Mutating a minibinder against a putative nitroreductase

The target was a putative NAD(P)H nitroreductase from Paenibacillaceae.

Target sequence: MNIQELIKDRRTIRKFNTQPLSQETILELMNIAVWAPNHKLREPWRFICATEMESKAKLADHIVGSLSELKRYKLMPSKIKQMYKDKIQQIPAVLFVVVKEEKSKVKRDEDFAAACALIQNLQLCAWEQGIGMVWSIDETLCGSAPFCSSLGIRSDERIAGMLYLGYFDQKPAPGSRICADKKMTWL

Starting binder, the first reference: SLTEKEKEEMADIFVDVAREVKKMEKMTDKDKDAFVDKLLFFLILDGVLDTPEQEQKMRNRLFDTLNQ

Folding the sequences together gives this model.
């Protein structure tokens, strides 16, 4: 599959099969993804990943616990919260892409854009190996200081993505895009 | 793994949660979008919603509930 086909073929995958996703495979993908362009070669990213059952169980507790502190999520029945915890543990890998928050707005924007470029590299090389991904940014959860602290994420850092990764059996129907010429202004 | 009856029950619970949240909190359209997206993600991860059509139907149902 050439690069153009790969870019068009990739879809968000939310349902993973039971094939294990090894830490070795994740590192292999990440060592490709870090070739994202980044200003001044700051490489402003770091990674936190849960693959082991015990780590995912702790992560599930932190996620549901942090959400449950919010008024709109306190109403969720305990049974539903437990089912969500169980589903998080079934995700083959949960990966956080974390970015240093520079004091300069220009550097923060550059570094966040670099992390997003990294995440897109990851999506493409993972897809080439039959690994699907969800790229989630939940500002409510990812902006929570208690949640971030529970993961060792400092106040001068930001989550650029909470990523779910795994092998999958079913490819969604092909997507479509509005042609770029309809959104183009030539100067 | 959820039965079809359990899936229906879970969907109804999420609608009830949305109804109660509407009574307790005034939300902007952005707040509603974020909340609905999260509820749909719970339902997708739990296996209640399997197709884009199911997702869209549930999205509409939750939005209608929040806008009543």
């Amino acid at each position: 599959m050439n690069i153009q086909e790969l870019i068009k073929d990739r879809r968000t995958i939310r349902k993973f099969n039971t094939q294990p996703l090894s830490q070795e495979t994740i590192l292999e993908l990440m060592n490709i993804a870090v070739w994202a362009p980044n200003h001044k070669l700051r490489e402003p990213w770091r990674f936190i990943c849960a693959t082991e059952m015990e780590s995912k169980a702790k992560l599930a507790d932190h996620i549901v616990g942090s959400l449950s502190e919010l008024k709109r999520y306190k109403l969720m029945p305990s049974k539903i919260k437990q089912m969500y915890k169980d589903k998080i543990q079934q995700i083959p890998a949960v990966l956080f892409v974390v970015v240093k928050e520079e004091k300069s707005k220009v550097k923060r924007d550059e570094d966040f854009a670099a992390a997003c470029a990294l995440i897109q590299n990851l999506q493409l090389c993972a897809w080439e190996q039959g690994i699907g991904m969800v790229w989630s940014i939940d500002e409510t959860l990812c902006g929570s200081a208690p949640f971030c602290s529970s993961l060792g994420i400092r106040s001068d850092e930001r989550i650029a993505g909470m990523l779910y990764l795994g092998y999958f059996d079913q490819k969604p129907a092909p997507g479509s895009r509005i042609c770029a010429d309809k959104k183009m202004t030539w100067l | 793994s959820l039965t079809e009856k359990e899936k229906e029950e879970m969907a109804d619970i999420f609608v009830d949660v949305a109804r109660e949240v509407k009574k307790m909190e005034k939300m902007t359209d952005k707040d509603k979008d974020a909340f609905v997206d999260k509820l749909l993600f719970f339902l997708i991860l739990d296996g209640v919603l399997d197709t884009p059509e199911q997702e869209q139907k549930m999205r509409n149902r939750l939005f209608d509930t929040l806008n009543q």

Every structure and binding outcome here was predicted by computation, not measured.

The first candidate carried Phe42→Met in the binder's second helix, where phenylalanine touched the target's Leu67, Met76 and Tyr84. Introducing it increased predicted affinity, and this became the reference. Methionine kept only the Tyr84 contact, so its advantage may have come from a flexible chain fitting more easily than a rigid ring.

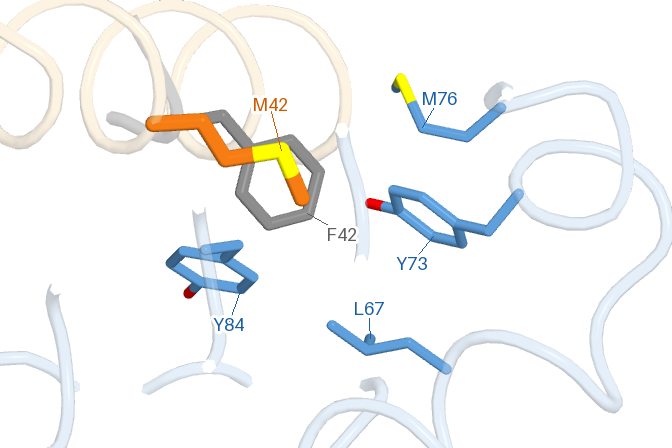
Phe42→Met, with the old side chain gray, the new one orange, and target Leu67, Tyr73, Met76 and Tyr84 blue. The close-ups each come from a single predicted structure, whose polar contacts are dashed; the text follows the consensus of the predictions, so the two can differ.

Next, Ile13→Val in the first helix was paired with Met42→Gln, replacing residues that touched target Pro77 and Tyr84, respectively. Predicted affinity declined sharply, and the pair was dropped. The binder could not be placed reliably. A polar amide may suit this greasy patch poorly, but neither mutation was tested alone.

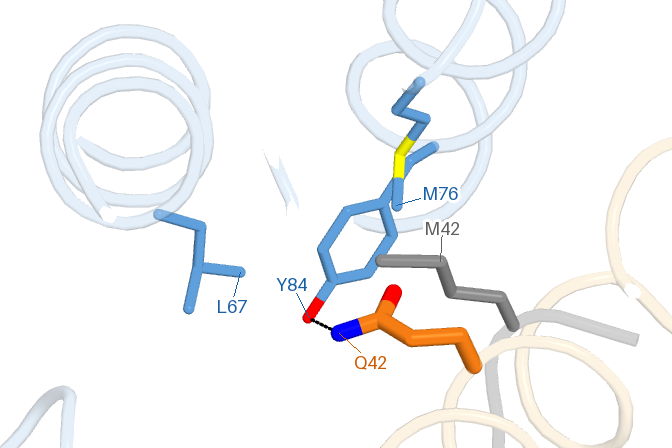
Met42→Gln beside target Leu67, Met76 and Tyr84.

Met24→Arg changed a first-helix residue lying against target Lys71 and Leu75. The predicted binding outlook was neutral, so the reference stayed. Arginine kept the Leu75 contact, its long carbon stem perhaps standing in for methionine.

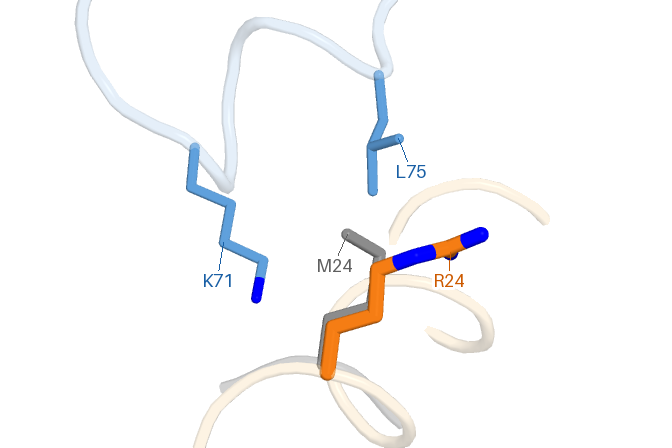
Met24→Arg beside target Lys71 and Leu75.

Met42→Val put a short, branched residue where methionine met target Tyr84. With it in place, the binder was expected to bind worse, and methionine was retained. Valine touched target Met83 and Tyr84, but binder Phe14 and Val17 lost target Met76, suggesting that neighboring packing had been disturbed.

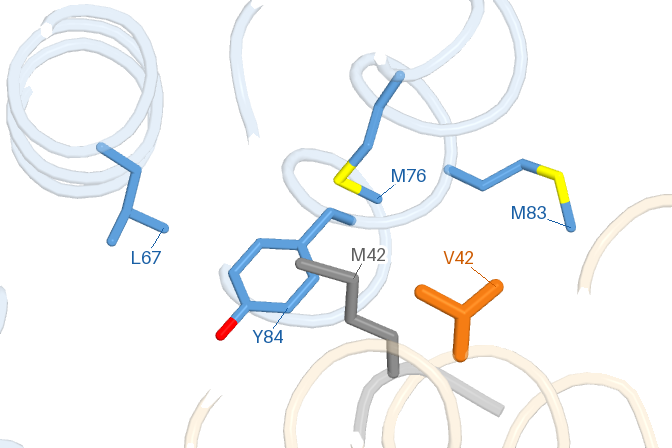
Met42→Val among target Leu67, Met76, Met83 and Tyr84.

Phe35→Asp and Leu45→Pro came together in the second helix. The phenylalanine had rested on target Arg72 and Tyr73, the leucine on Tyr84 and Lys87. Introducing both greatly decreased predicted affinity, and neither was kept. No dependable bound arrangement emerged. Proline tends to break helices and aspartate offers little packing surface, so either could have contributed.

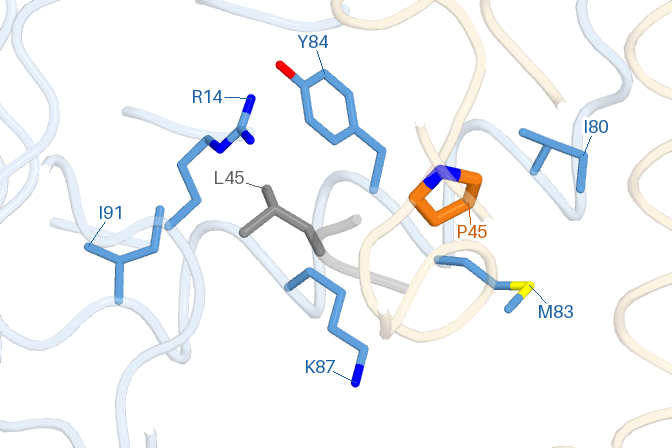
Leu45→Pro, overlaid on the reference's pose, near target Arg14, Ile80, Met83, Tyr84, Lys87 and Ile91.

Leu49→Trp enlarged a binder loop residue that only grazed target Lys15. For this candidate, computed affinity fell steeply, and leucine stayed. The binder's placement was uncertain, leaving no contacts to explain the loss.

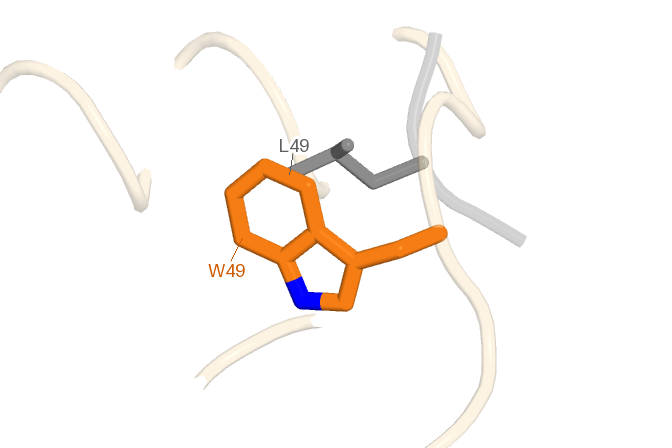
Leu49→Trp, with no target residue close enough to be drawn.

Leu39→Phe altered a second-helix residue in marginal contact with target Met76. The predicted effect on binding was negative, and the reference stood. The ring reached target Tyr73 and Met76, while binder Leu45 lost target Lys87. Added bulk may have shifted the helix, though the contacts gave no clear explanation.

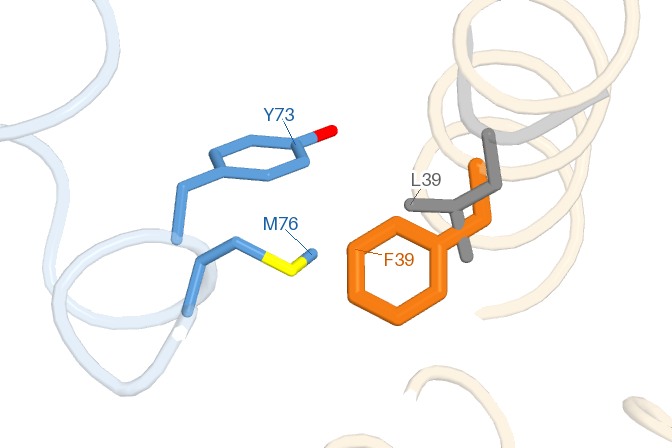
Leu39→Phe beside target Tyr73 and Met76.

Another candidate combined Met24→Trp with Met42→Phe. The first methionine had touched target Lys71 and Leu75, the second Tyr84. This binder was expected to bind far worse and was set aside. It had no trustworthy position on the target. Phenylalanine had already ranked below methionine at position 42, but tryptophan's share of the loss remained unknown.

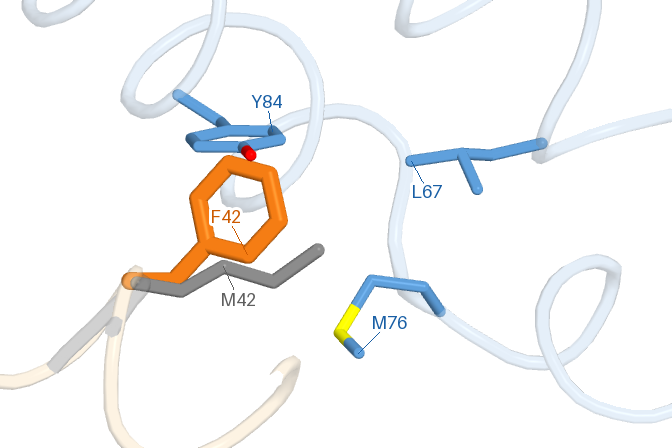
Met42→Phe, overlaid on the reference's pose, near target Leu67, Met76 and Tyr84.

Met24→Gln and Phe35→Glu replaced the methionine against target Lys71 and Leu75 and the ring against Arg72 and Tyr73. Introducing them lowered modelled affinity greatly, and both were discarded. The complex could not be modelled with confidence. Losing two hydrophobic side chains may have outweighed any attraction between glutamate and target Arg72.

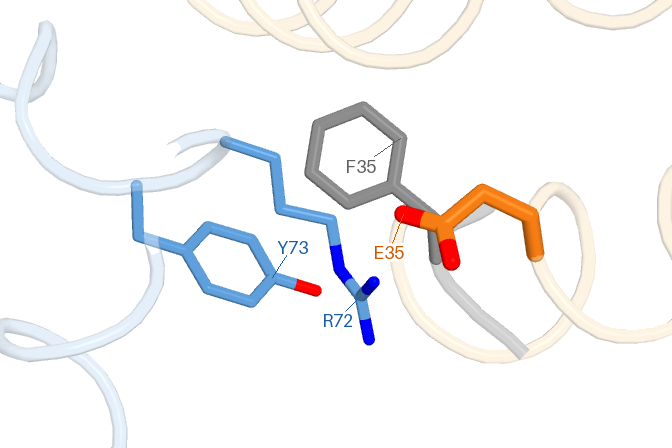
Phe35→Glu beside target Arg72 and Tyr73.

Asp46→Ile replaced a second-helix acid that lay against target Met83. Predicted affinity improved greatly, making this candidate the reference. Isoleucine contacted target Ile80, Met83 and Tyr84, and binder Leu45 gained target Ile88, although binder Glu55 lost its salt bridge to target Arg14. Covering a hydrophobic patch with a nonpolar side chain probably avoided the cost of stripping water from a charge.

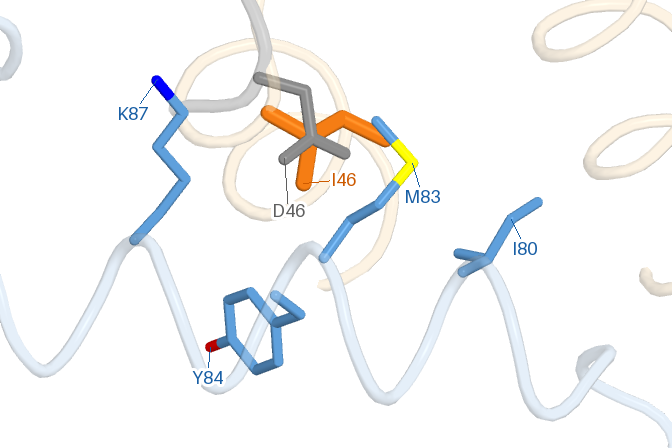
Asp46→Ile among target Ile80, Met83, Tyr84 and Lys87.

Met10→Ile in the first helix accompanied Phe41→Asp in the second. Methionine had touched target Met83, and phenylalanine target Arg14, Tyr84 and Tyr164. The computed binding outlook was positive, and both mutations entered the reference. Ile10 reached target Ile80 as well as Met83, whereas Asp41 sat near the like charge of target Asp138. Better first-helix packing may have offset that repulsion, but neither mutation could be credited separately.

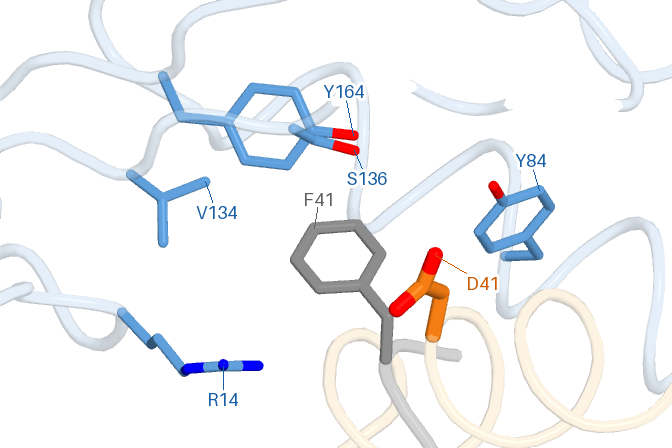
Phe41→Asp near target Arg14, Tyr84, Val134, Ser136 and Tyr164.

Glu20→Lys reversed the charge of a first-helix residue resting on target Leu75. With lysine in place, the binder was expected to bind about equally well, so glutamate remained. Lysine only brushed Leu75, suggesting that neither this contact nor the charge mattered much.

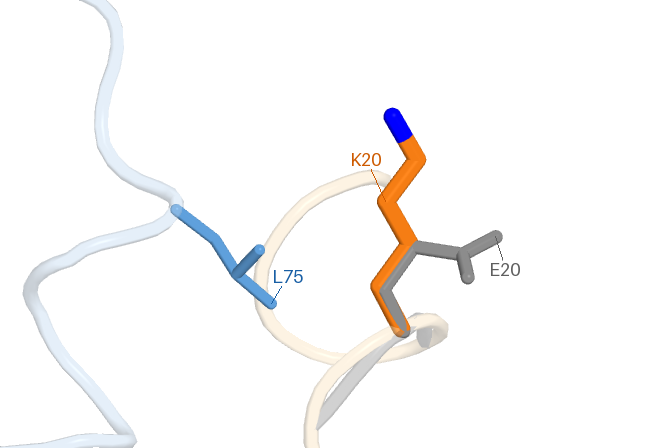
Glu20→Lys beside target Leu75.

Leu45→Asp changed a second-helix residue nestled among target Tyr84, Lys87, Ile88 and Ile91. Introducing it decreased predicted affinity, and leucine was kept. Aspartate formed a salt bridge with target Arg14 but retained only Tyr84 of the former partners. The new ion pair apparently could not repay the lost hydrophobic packing.

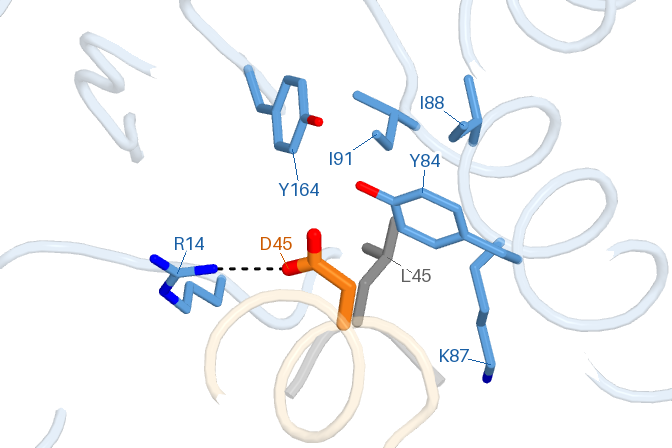
Leu45→Asp among target Arg14, Tyr84, Lys87, Ile88, Ile91 and Tyr164.

Phe35→Met exchanged the ring on target Arg72 and Tyr73 for a flexible nonpolar chain. Modelled affinity held roughly steady, and the reference was unchanged. Methionine stayed on Arg72 while binder Leu39 picked up Tyr73, so an aromatic ring seemed dispensable here.

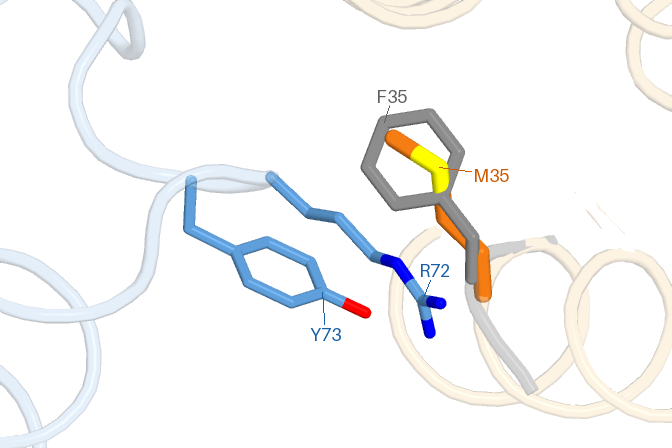
Phe35→Met beside target Arg72 and Tyr73.

Met42→Tyr and Ile46→Phe added two rings to the second helix. Methionine had touched target Met76 and Tyr84, and isoleucine Met83 and Tyr84. The predicted binding outlook was negative, and neither was carried forward. Both rings reached more target residues, but binder Leu2, Ile10 and Val17 lost target Met83, Ile80 and Leu75, respectively. The combined bulk may have pushed the first helix away.

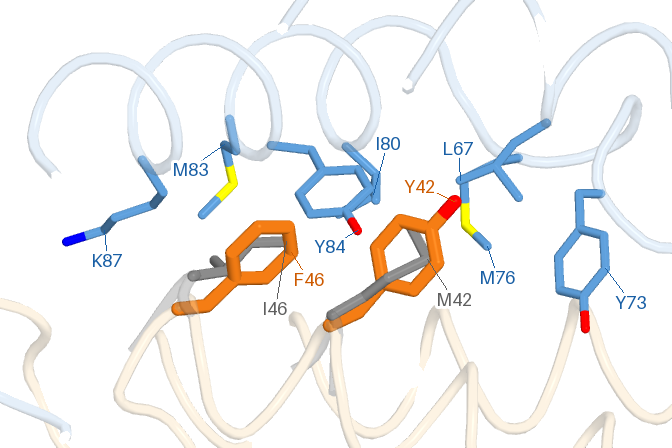
Met42→Tyr and Ile46→Phe near target residues including Met76, Ile80, Met83, Tyr84 and Lys87.

Lys38→Glu reversed a second-helix charge. Lysine had lain against target Leu67 and Tyr73, hydrogen-bonded to Tyr84 and formed a salt bridge with Asp138. With glutamate in place, the binder was expected to bind worse, so lysine stayed. Glutamate hydrogen-bonded to target Tyr73 and Thr140 but faced the negative Asp138, and binder Asp31 lost its salt bridge to target Arg72. Turning attraction into repulsion likely cost more than the new bonds returned.

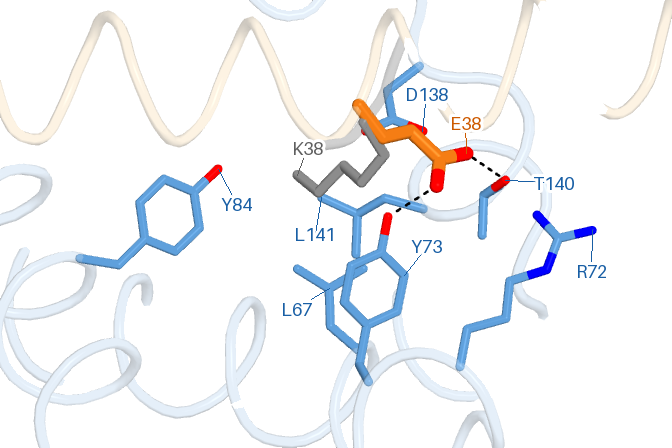
Lys38→Glu near target residues including Leu67, Tyr73, Tyr84, Asp138 and Thr140.

Phe14→Trp enlarged a first-helix ring seated on target Met76 and Ile80. Introducing it greatly decreased predicted affinity, and it was rejected. Tryptophan kept both partners, while binder Val17 lost target Met76. The larger ring may have crowded the site, but so small a change in contacts did not explain the size of the drop.

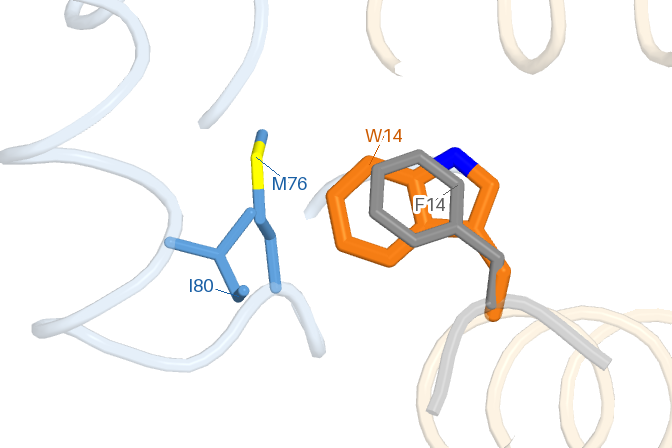
Phe14→Trp beside target Met76 and Ile80.

The best design overall carried Met10→Ile, Phe41→Asp, Phe42→Met and Asp46→Ile. It was predicted to bind far better than the start, with a confidently modelled interface.

Final binder: SLTEKEKEEIADIFVDVAREVKKMEKMTDKDKDAFVDKLLDMLILIGVLDTPEQEQKMRNRLFDTLNQ

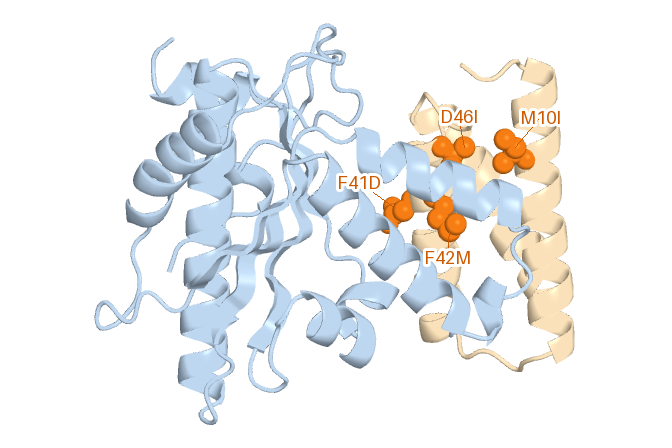
The whole final complex, with the target pale blue, the binder pale orange and the side chains that differ from the start as orange spheres.

The predictions favored a binder that covered the target's hydrophobic surface, from Leu75 and Met76 through Ile80, Met83 and Tyr84 to Ile91, with nonpolar side chains from two helices. Binder Ile10, Ile13, Phe14 and Val17 supplied one side. The other did best with flexible methionine at 42, leucine at 45 and isoleucine at 46. Binder position 35 accepted phenylalanine or methionine, while positions 20 and 24 each tolerated a positive residue.

Among charged contacts, the predictions favored binder Lys38 opposite target Asp138. The final model also paired binder Glu25 and Asp31 with target Arg72, and binder Asp50 with target Lys15, though these were never varied. The predictions disfavored acids at binder positions 38, 45 and 46, and bulkier aromatic residues at 14, 39, 42 and 49, even where the larger side chain touched more of the target.